Biochemist: What surface does this nanobody cover on its target, the DUF1905 domain-containing protein from Sulfolobaceae?

Structural biologist: It spans a helix near the N-terminus and neighboring strands, where hydrophobic patches lie among polar and charged side chains. The structures and all effects on binding come from computational prediction, not measurement.

Biochemist: Here is the target: MGLIEDLQRRIIIPEVKITKYSNGTFWIFIPERFKELIPKVAIAKLYIVNDKEEYLEVGEVHIVKANNKNKAVRLPKRLAYKWEELYSKKIQLILVLEKSF

And the starting nanobody: EVQLQASGGGFVQPGGSLRLSCAASGSNFRLLTIGWFRQAPGKEREFVSAIQGLPDYESYYADSVKGRFTISRDNSKNTVYLQMNSLRAEDTATYYCAPFRGGRKISEYGYWGQGTQVTVSS

The two are predicted to dock like this:
Amino acid sequence: MGLIEDLQRRIIIPEVKITKYSNGTFWIFIPERFKELIPKVAIAKLYIVNDKEEYLEVGEVHIVKANNKNKAVRLPKRLAYKWEELYSKKIQLILVLEKSF
Amino acid sequence: EVQLQASGGGFVQPGGSLRLSCAASGSNFRLLTIGWFRQAPGKEREFVSAIQGLPDYESYYADSVKGRFTISRDNSKNTVYLQMNSLRAEDTATYYCAPFRGGRKISEYGYWGQGTQVTVSS
């Protein structure tokens, strides 16, 4: 029971981009087709994978409801230099959802 | 979308060994968690083993196969293997490999493709 559930908490999102806002924050918007795989309120460990299949462990992120029903992740400010480098590139995500209590 | 093909089944006596292969075509193999499942006639499909993709490639086993089966992956060949040792009659089934799609129950997966038959009999 728990093992299969644990394996299903791992979600791959194969084609996204980082969005930069004028206030200097960086976000990833989750494509609508993956929306039903993610609970309304979710905490996840995030990995970002580049086009060479090298990964960056981002760590814990909060998946939130953005405007008009989109789900999104705010990227940590401490890594802003990475987001500036990746900003215009296609990337992939690995989201490992935390268990709900 | 990745395409997976299971192969390597056959006939074997109790106590014997077989190695199954799950070959992937398409991109993203290193990111995928790939599982082995089996179904005997008249029974529901059950989980056998899985190996995670990036970052950790961790392996998982159903209790019924722990210590007898070993899952591995060769990322250079885009292939997952299931080494089955100490085979028993109750291991007789069609074996399938499939990617874990996330967020859905195994029973809700759609098409599983063709499997490979493993028959353990005297």

Numbering runs sequentially along each chain, without an antibody scheme, and substitutions are always in the binder.

The first step is L31Y+G102D. In CDR1, L31 nestles against target I12, V49, Q92 and I94, its backbone hydrogen-bonding to target R10. In CDR3, G102's backbone bonds to target Q8. True or false: this pair would cost some binding.

Structural biologist: True, predicted binding falls sharply, and no reliable bound arrangement emerges. Either larger side chain might crowd the interface. The starting design remains the parent, the best so far, on which each step builds.

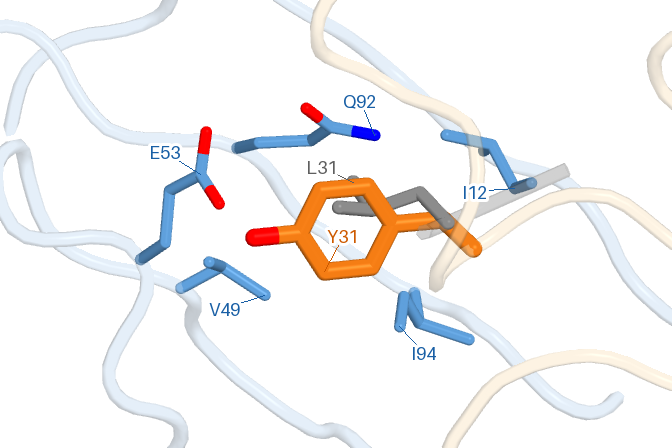
Binder L31Y, with the old side chain gray, the new one orange, and target I12, V49, Q92 and I94 blue. Throughout, dashed lines are the polar contacts of just the one model drawn; the text counts only contacts that most of the models share.

Biochemist: In CDR1, R30 forms a salt bridge with target E53. In CDR3, R101 grazes the target, while the G102 and R104 backbones bond to its Q8. Would R30Y+R101S+G102E+R104S strengthen the grip?

Structural biologist: No, the modelled grip weakens. Y30 still touches target E53 and bonds to target Q92, but the salt bridge disappears. So do CDR3's hydrogen bonds to target Q8, and both losses probably contribute.

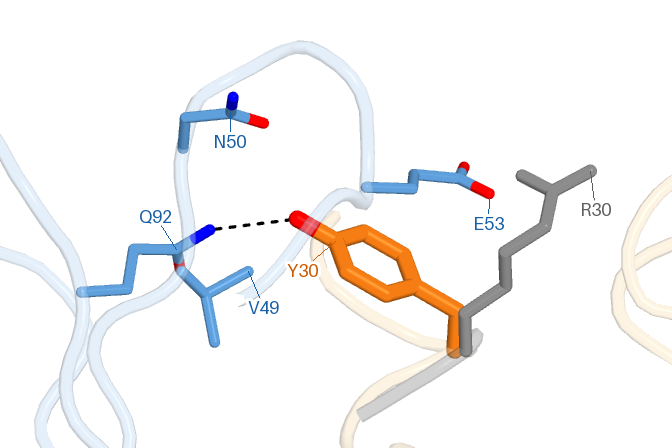
Binder R30Y beside target V49, E53 and Q92.

Biochemist: Target R10 hydrogen-bonds with T33 in CDR1 and the backbone of L54 in CDR2, and brushes binder G53. L54 also leans on target Y55, while R104 bonds to target Q8. Does T33L+G53M+L54R+R104N reduce binding?

Structural biologist: Yes, greatly in the prediction, which finds no convincing placement. Leucine lacks threonine's hydroxyl, and an arginine near target R10 could be repelled, though neither effect is isolated.

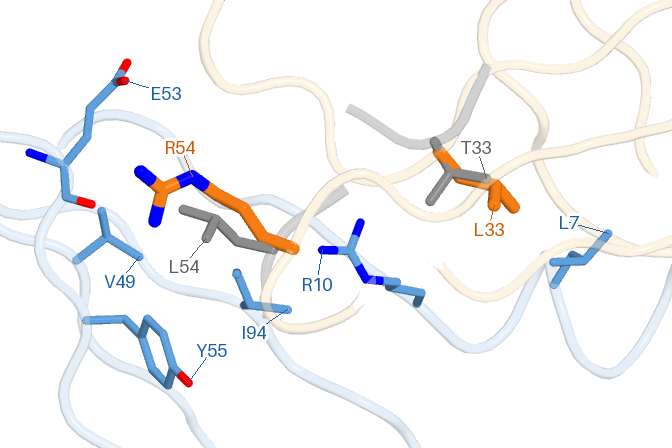
Binder L54R and T33L with target L7, R10 and Y55.

Biochemist: G53E+L54Y changes only those CDR2 residues beside target R10 and Y55. Which binds more tightly, variant or parent?

Structural biologist: The parent, by a wide computed margin; the variant's position is uncertain. Glutamate might seem suited to a nearby arginine, but this turn may need glycine's flexibility or lack room for larger residues.

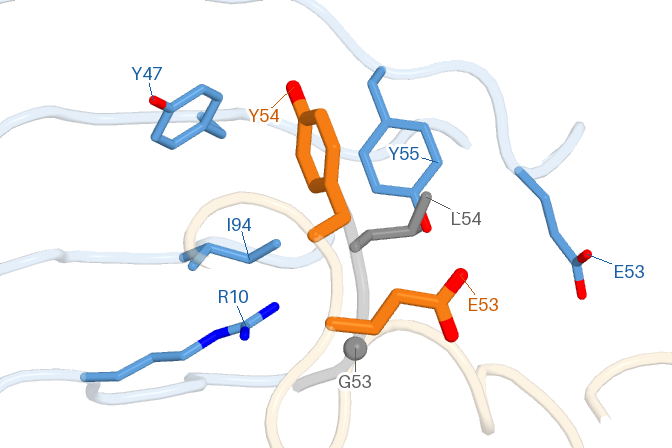
Binder L54Y and G53E near target R10, Y47 and Y55.

Biochemist: L31G+G53N+G103S+Y109D alters the leucine on the target's strands, the glycine near its R10, and two CDR3 hydrogen-bond partners of its Q8. True or false: binding would suffer.

Structural biologist: True, the predicted loss is large, with no dependable complex to inspect. Removing L31's side chain plausibly uncovers a hydrophobic patch, although the other substitutions may share the blame.

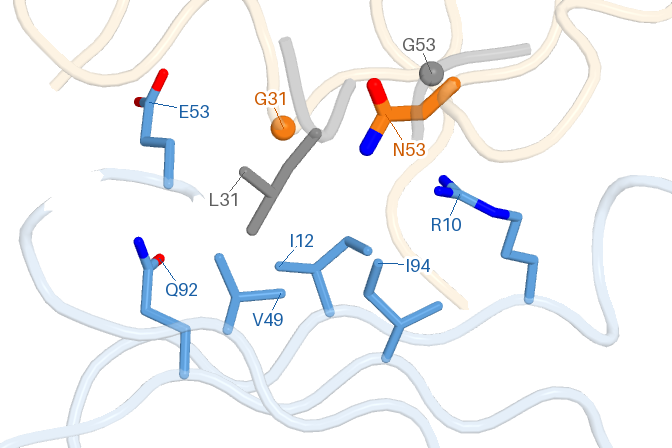
Binder L31G and G53N with target R10, I12, V49 and I94.

Biochemist: In CDR1, N28 hydrogen-bonds to target Q92, and R30 pairs with target E53. Would N28L+R30K tighten the hold?

Structural biologist: Yes, predicted binding strengthens, and this becomes the parent. L28 trades the hydrogen bond for packing against target P14 and Q92, while K30 keeps the salt bridge. Covering proline's nonpolar ring is a likely benefit, though the substitutions come together.

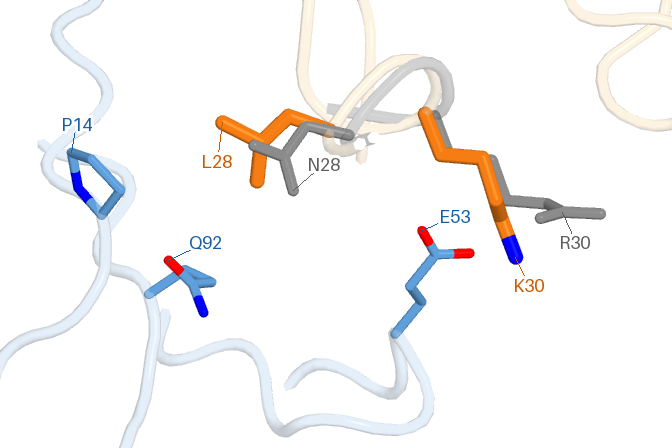
Binder N28L and R30K beside target P14, E53 and Q92.

Biochemist: T33 bonds to target R10, and F100 in CDR3 rests on the target helix at I4, L7 and Q8. Does T33N+F100I reduce binding?

Structural biologist: Yes, computed binding drops. N33 keeps the bond to target R10 and adds one to target L7's backbone, but I100 packs only against that leucine, and G102 loses its bond to target Q8. Isoleucine probably covers the helix less well than an aromatic ring.

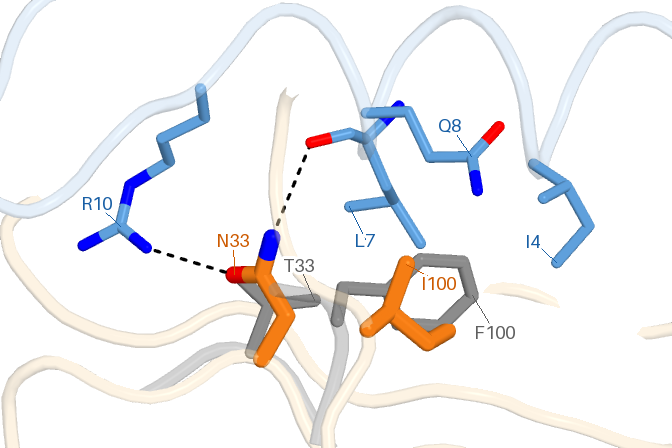
Binder F100I and T33N with target I4, L7, Q8 and R10.

Biochemist: Now L28F+L31P+G53D+L54E. L28 touches target P14 and Q92, L31 and L54 cover the strands and bond to target R10, and G53 sits alongside. Is variant or parent tighter?

Structural biologist: The parent is predicted to be far tighter, and the variant has no trustworthy docking. Proline could distort CDR1, while two new carboxylates may sit poorly beside a hydrophobic surface.

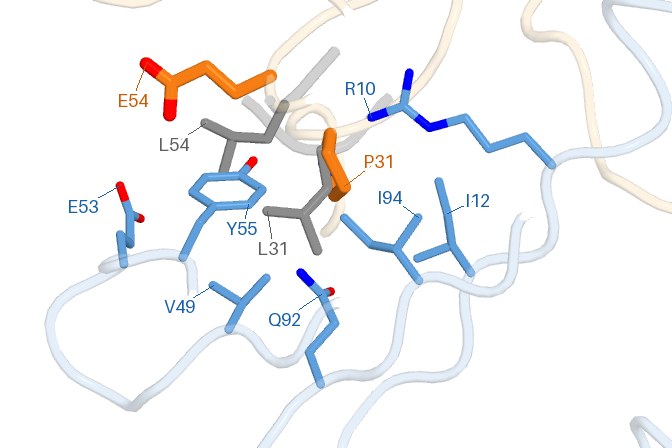
Binder L31P and L54E near target R10, I12, V49 and Y55.

Biochemist: G102 and G103 both hold target Q8 through their backbones. True or false: G102H+G103H would cost binding.

Structural biologist: True, modelled binding declines. H102 bonds to the backbones of target Q8 and L37 and packs against target I11 and L37, but H103 loses the backbone pairing with Q8. The additions apparently cannot make up for disturbing the glycine loop.

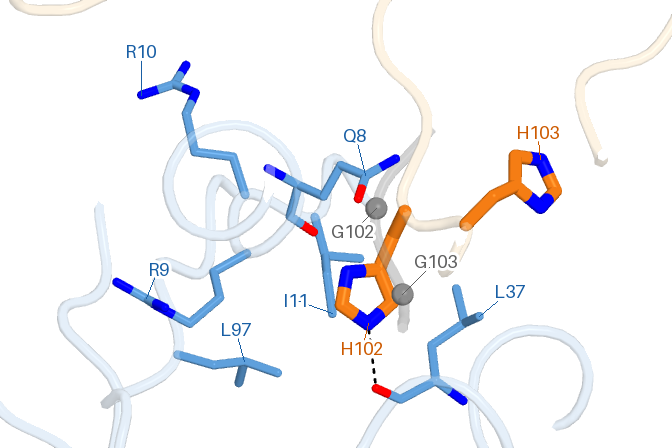
Binder G102H and G103H beside target Q8, I11 and L37.

Biochemist: L31 fills the strand patch, L32 and G53 skim target R10, and G103 pairs with target Q8. Would L31G+L32V+G53P+G103F strengthen the grip?

Structural biologist: No, it is expected to be much weaker, with no settled binding mode. Removing the leucine side chain while changing backbone freedom in all three loops may spoil the fit.

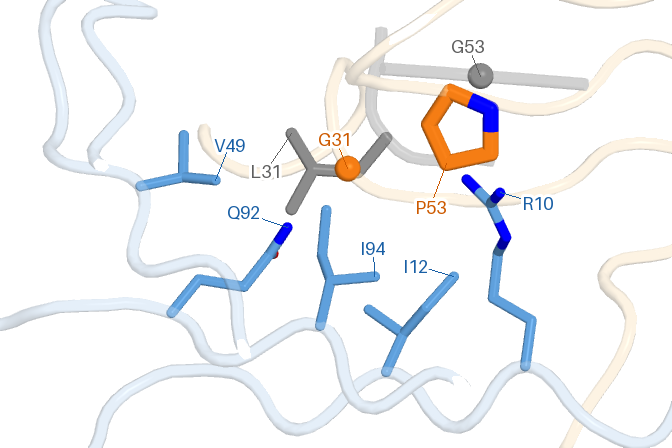
Binder L31G and G53P with target R10, I12 and V49.

Biochemist: L31A+F100I trims the leucine on the target's strands and the phenylalanine on its helix. Does that reduce binding?

Structural biologist: Yes, predicted binding falls steeply. A31 keeps only target I94, I100 loses target I4, and K30's salt bridge breaks. F100I also appears in a milder loss earlier, which suggests that shortening L31 is costly, without proving it.

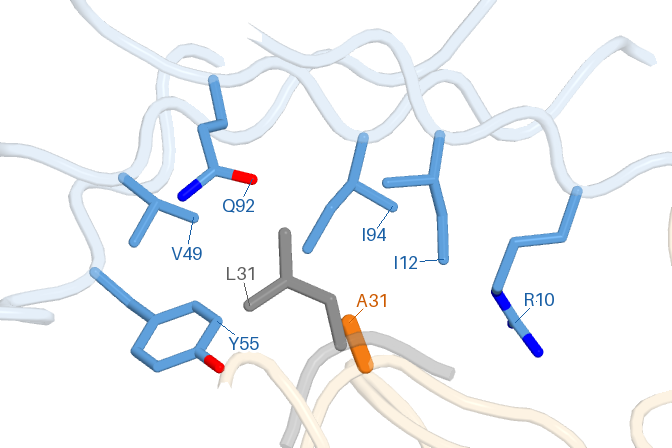
Binder L31A among target I12, V49, Q92 and I94.

Biochemist: G102S+G103L replaces the two glycines bonded to target Q8. Compared with the parent, which holds tighter?

Structural biologist: The parent does, in the prediction. Yet S102 bonds to target R10's backbone and touches target I11, while L103 keeps the Q8 pairing and reaches target L37 and L97. These contacts do not explain the loss.

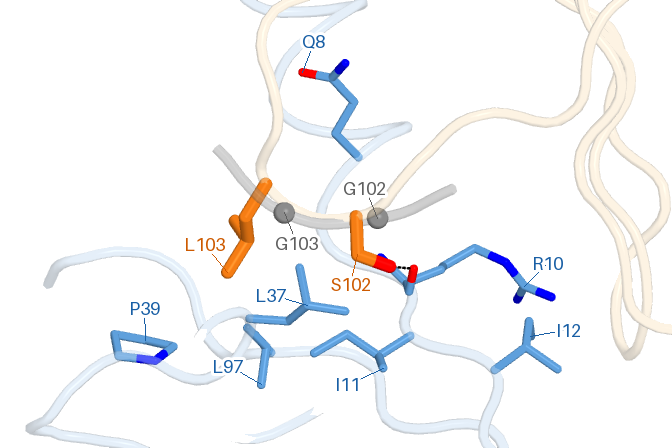
Binder G102S and G103L with target Q8, R10, I11, L37 and L97.

Biochemist: In CDR2, P55 lies against target Y47 and Y55. G103 and Y109 bond to target Q8, which K105 scarcely reaches. True or false: P55A+G103P+K105P+Y109K would sacrifice binding.

Structural biologist: True, the computed loss is large. The nanobody shifts, those hydrogen bonds and K30's salt bridge vanish, and A55 merely brushes target Y47. Alanine offers the tyrosines less surface, and two prolines may reshape CDR3.

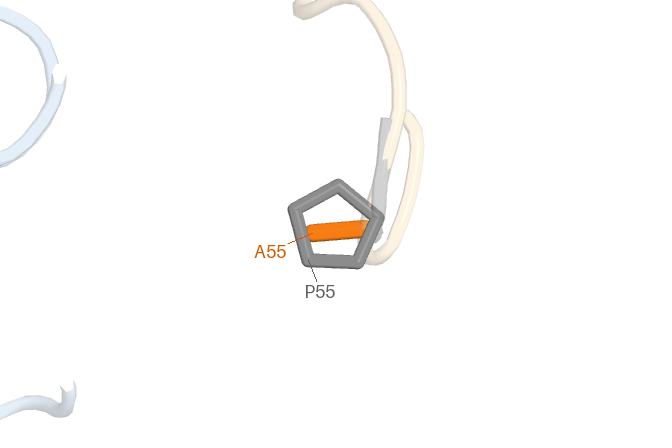
A close view of binder P55A.

Biochemist: L31 sits on the target's strand patch, and Y109 both touches and hydrogen-bonds to target Q8. Would L31Y+Y109F improve the hold?

Structural biologist: No, predicted binding is far weaker, without a credible complex. Y109F removes just a hydroxyl, and L31Y now features in two large losses, so tyrosine's bulk at 31 is the likelier cause.

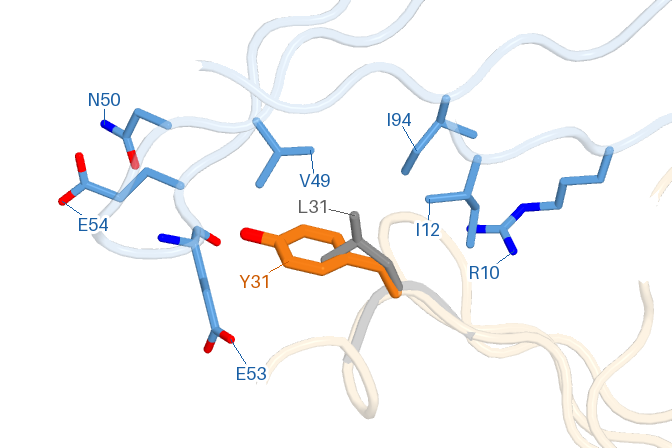
Binder L31Y with target R10, I12, V49 and I94.

Biochemist: Next is L31I+G53D+L54F+R104Q. Both leucines contact the strands and target R10, G53 lies nearby, and R104 has no consistent contact in this parent. Does binding fall?

Structural biologist: Yes, heavily as modelled, and the variant cannot be placed with confidence. Isoleucine's branching may fit poorly, but the CDR2 substitutions could equally account for it.

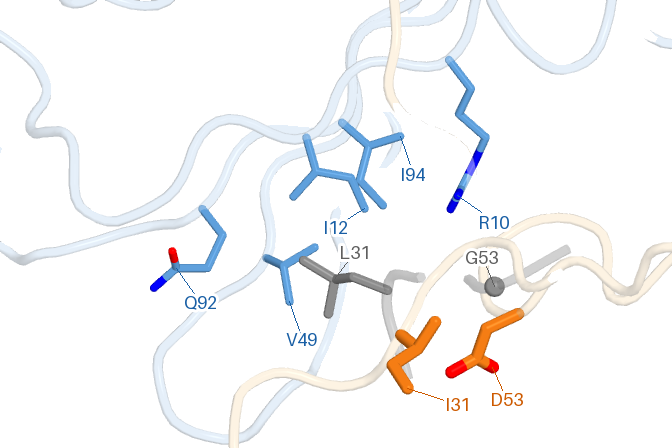
Binder L31I and G53D near target R10, I12 and V49.

Biochemist: K30 pairs with target E53, L31 covers the strand patch, R101 grazes target Q8 and L37, and I106 in CDR3 meets target I4. Which binds better, K30H+L31F+R101Y+I106N or the parent?

Structural biologist: The parent, by a large predicted margin. The binder shifts: F31 lies against target Y47, V49, Y55 and I94, and N106 meets target L7. The salt bridge and CDR1's bonds to target R10 are gone. Accommodating the larger ring may pull the loop out of register.

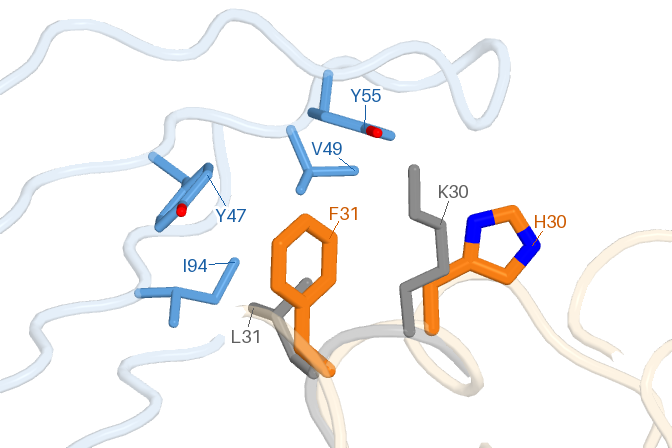
Binder L31F and K30H with target Y47, V49, Y55 and I94.

Biochemist: L28 rests on target P14 and Q92, K30 pairs with target E53, L32 skims target R10 and I12, and Y109 bonds to target Q8. True or false: L28Y+K30S+L32V+Y109N would cost binding.

Structural biologist: False; it gains predicted binding and becomes the parent. Y28 keeps leucine's partners and adds packing and a hydrogen bond with target E15. S30 hydrogen-bonds to target E53, while V32 and N109 make no lasting contact. Tyrosine's reach plausibly outweighs the lost salt bridge and some lost packing elsewhere, but its contribution is not isolated.

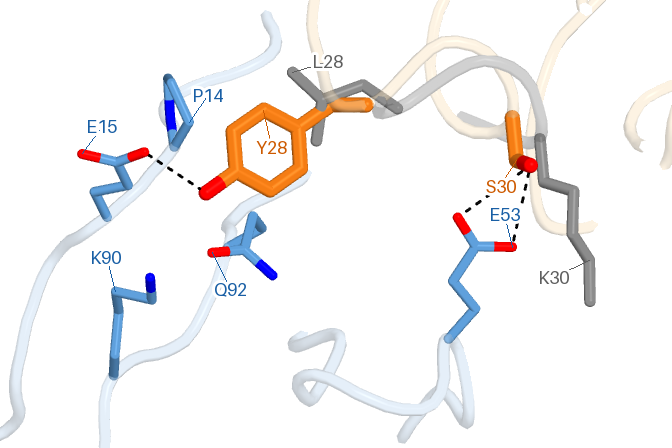
Binder L28Y and K30S beside target P14, E15, E53 and Q92.

Biochemist: Which design comes out best overall?

Structural biologist: That one, carrying N28Y+R30S+L32V+Y109N relative to the start. It has better predicted binding and a confidently modelled interface, including a salt bridge from R104 to target E36. Its sequence is: EVQLQASGGGFVQPGGSLRLSCAASGSYFSLVTIGWFRQAPGKEREFVSAIQGLPDYESYYADSVKGRFTISRDNSKNTVYLQMNSLRAEDTATYYCAPFRGGRKISENGYWGQGTQVTVSS

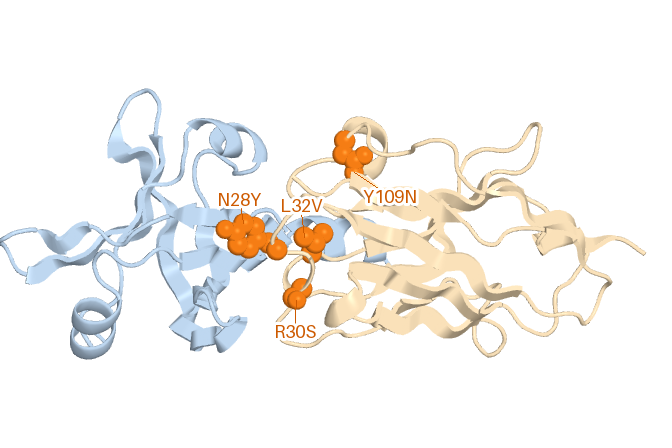
The final complex, with the target pale blue, the binder pale orange, and side chains differing from the start as orange spheres.

Biochemist: So what does this target want from a binder?

Structural biologist: On the strands, the predictions favor leucine at binder position 31, against target I12 and V49, and proline at 55, against the target's tyrosines. Target R10 takes hydrogen bonds from T33 and the backbones of L31 and L54. The helix suits aromatic cover from F100 and framework residues F47 and Y60, while G102 and G103 present their backbones to target Q8.

The room for improvement seems to lie at CDR1's edge: a side chain at 28 that covers target P14, ideally also bonding to target E15, and a polar partner at 30 for target E53. Neither a positive charge at 30 nor tyrosine at 109 appears essential.

The predictions argue against replacing L31, G53, L54 or the CDR3 glycine pair, and against shrinking F100. Every variant doing so fares worse, sometimes despite added contacts, although each carries several substitutions, so the blame on any single position remains an inference.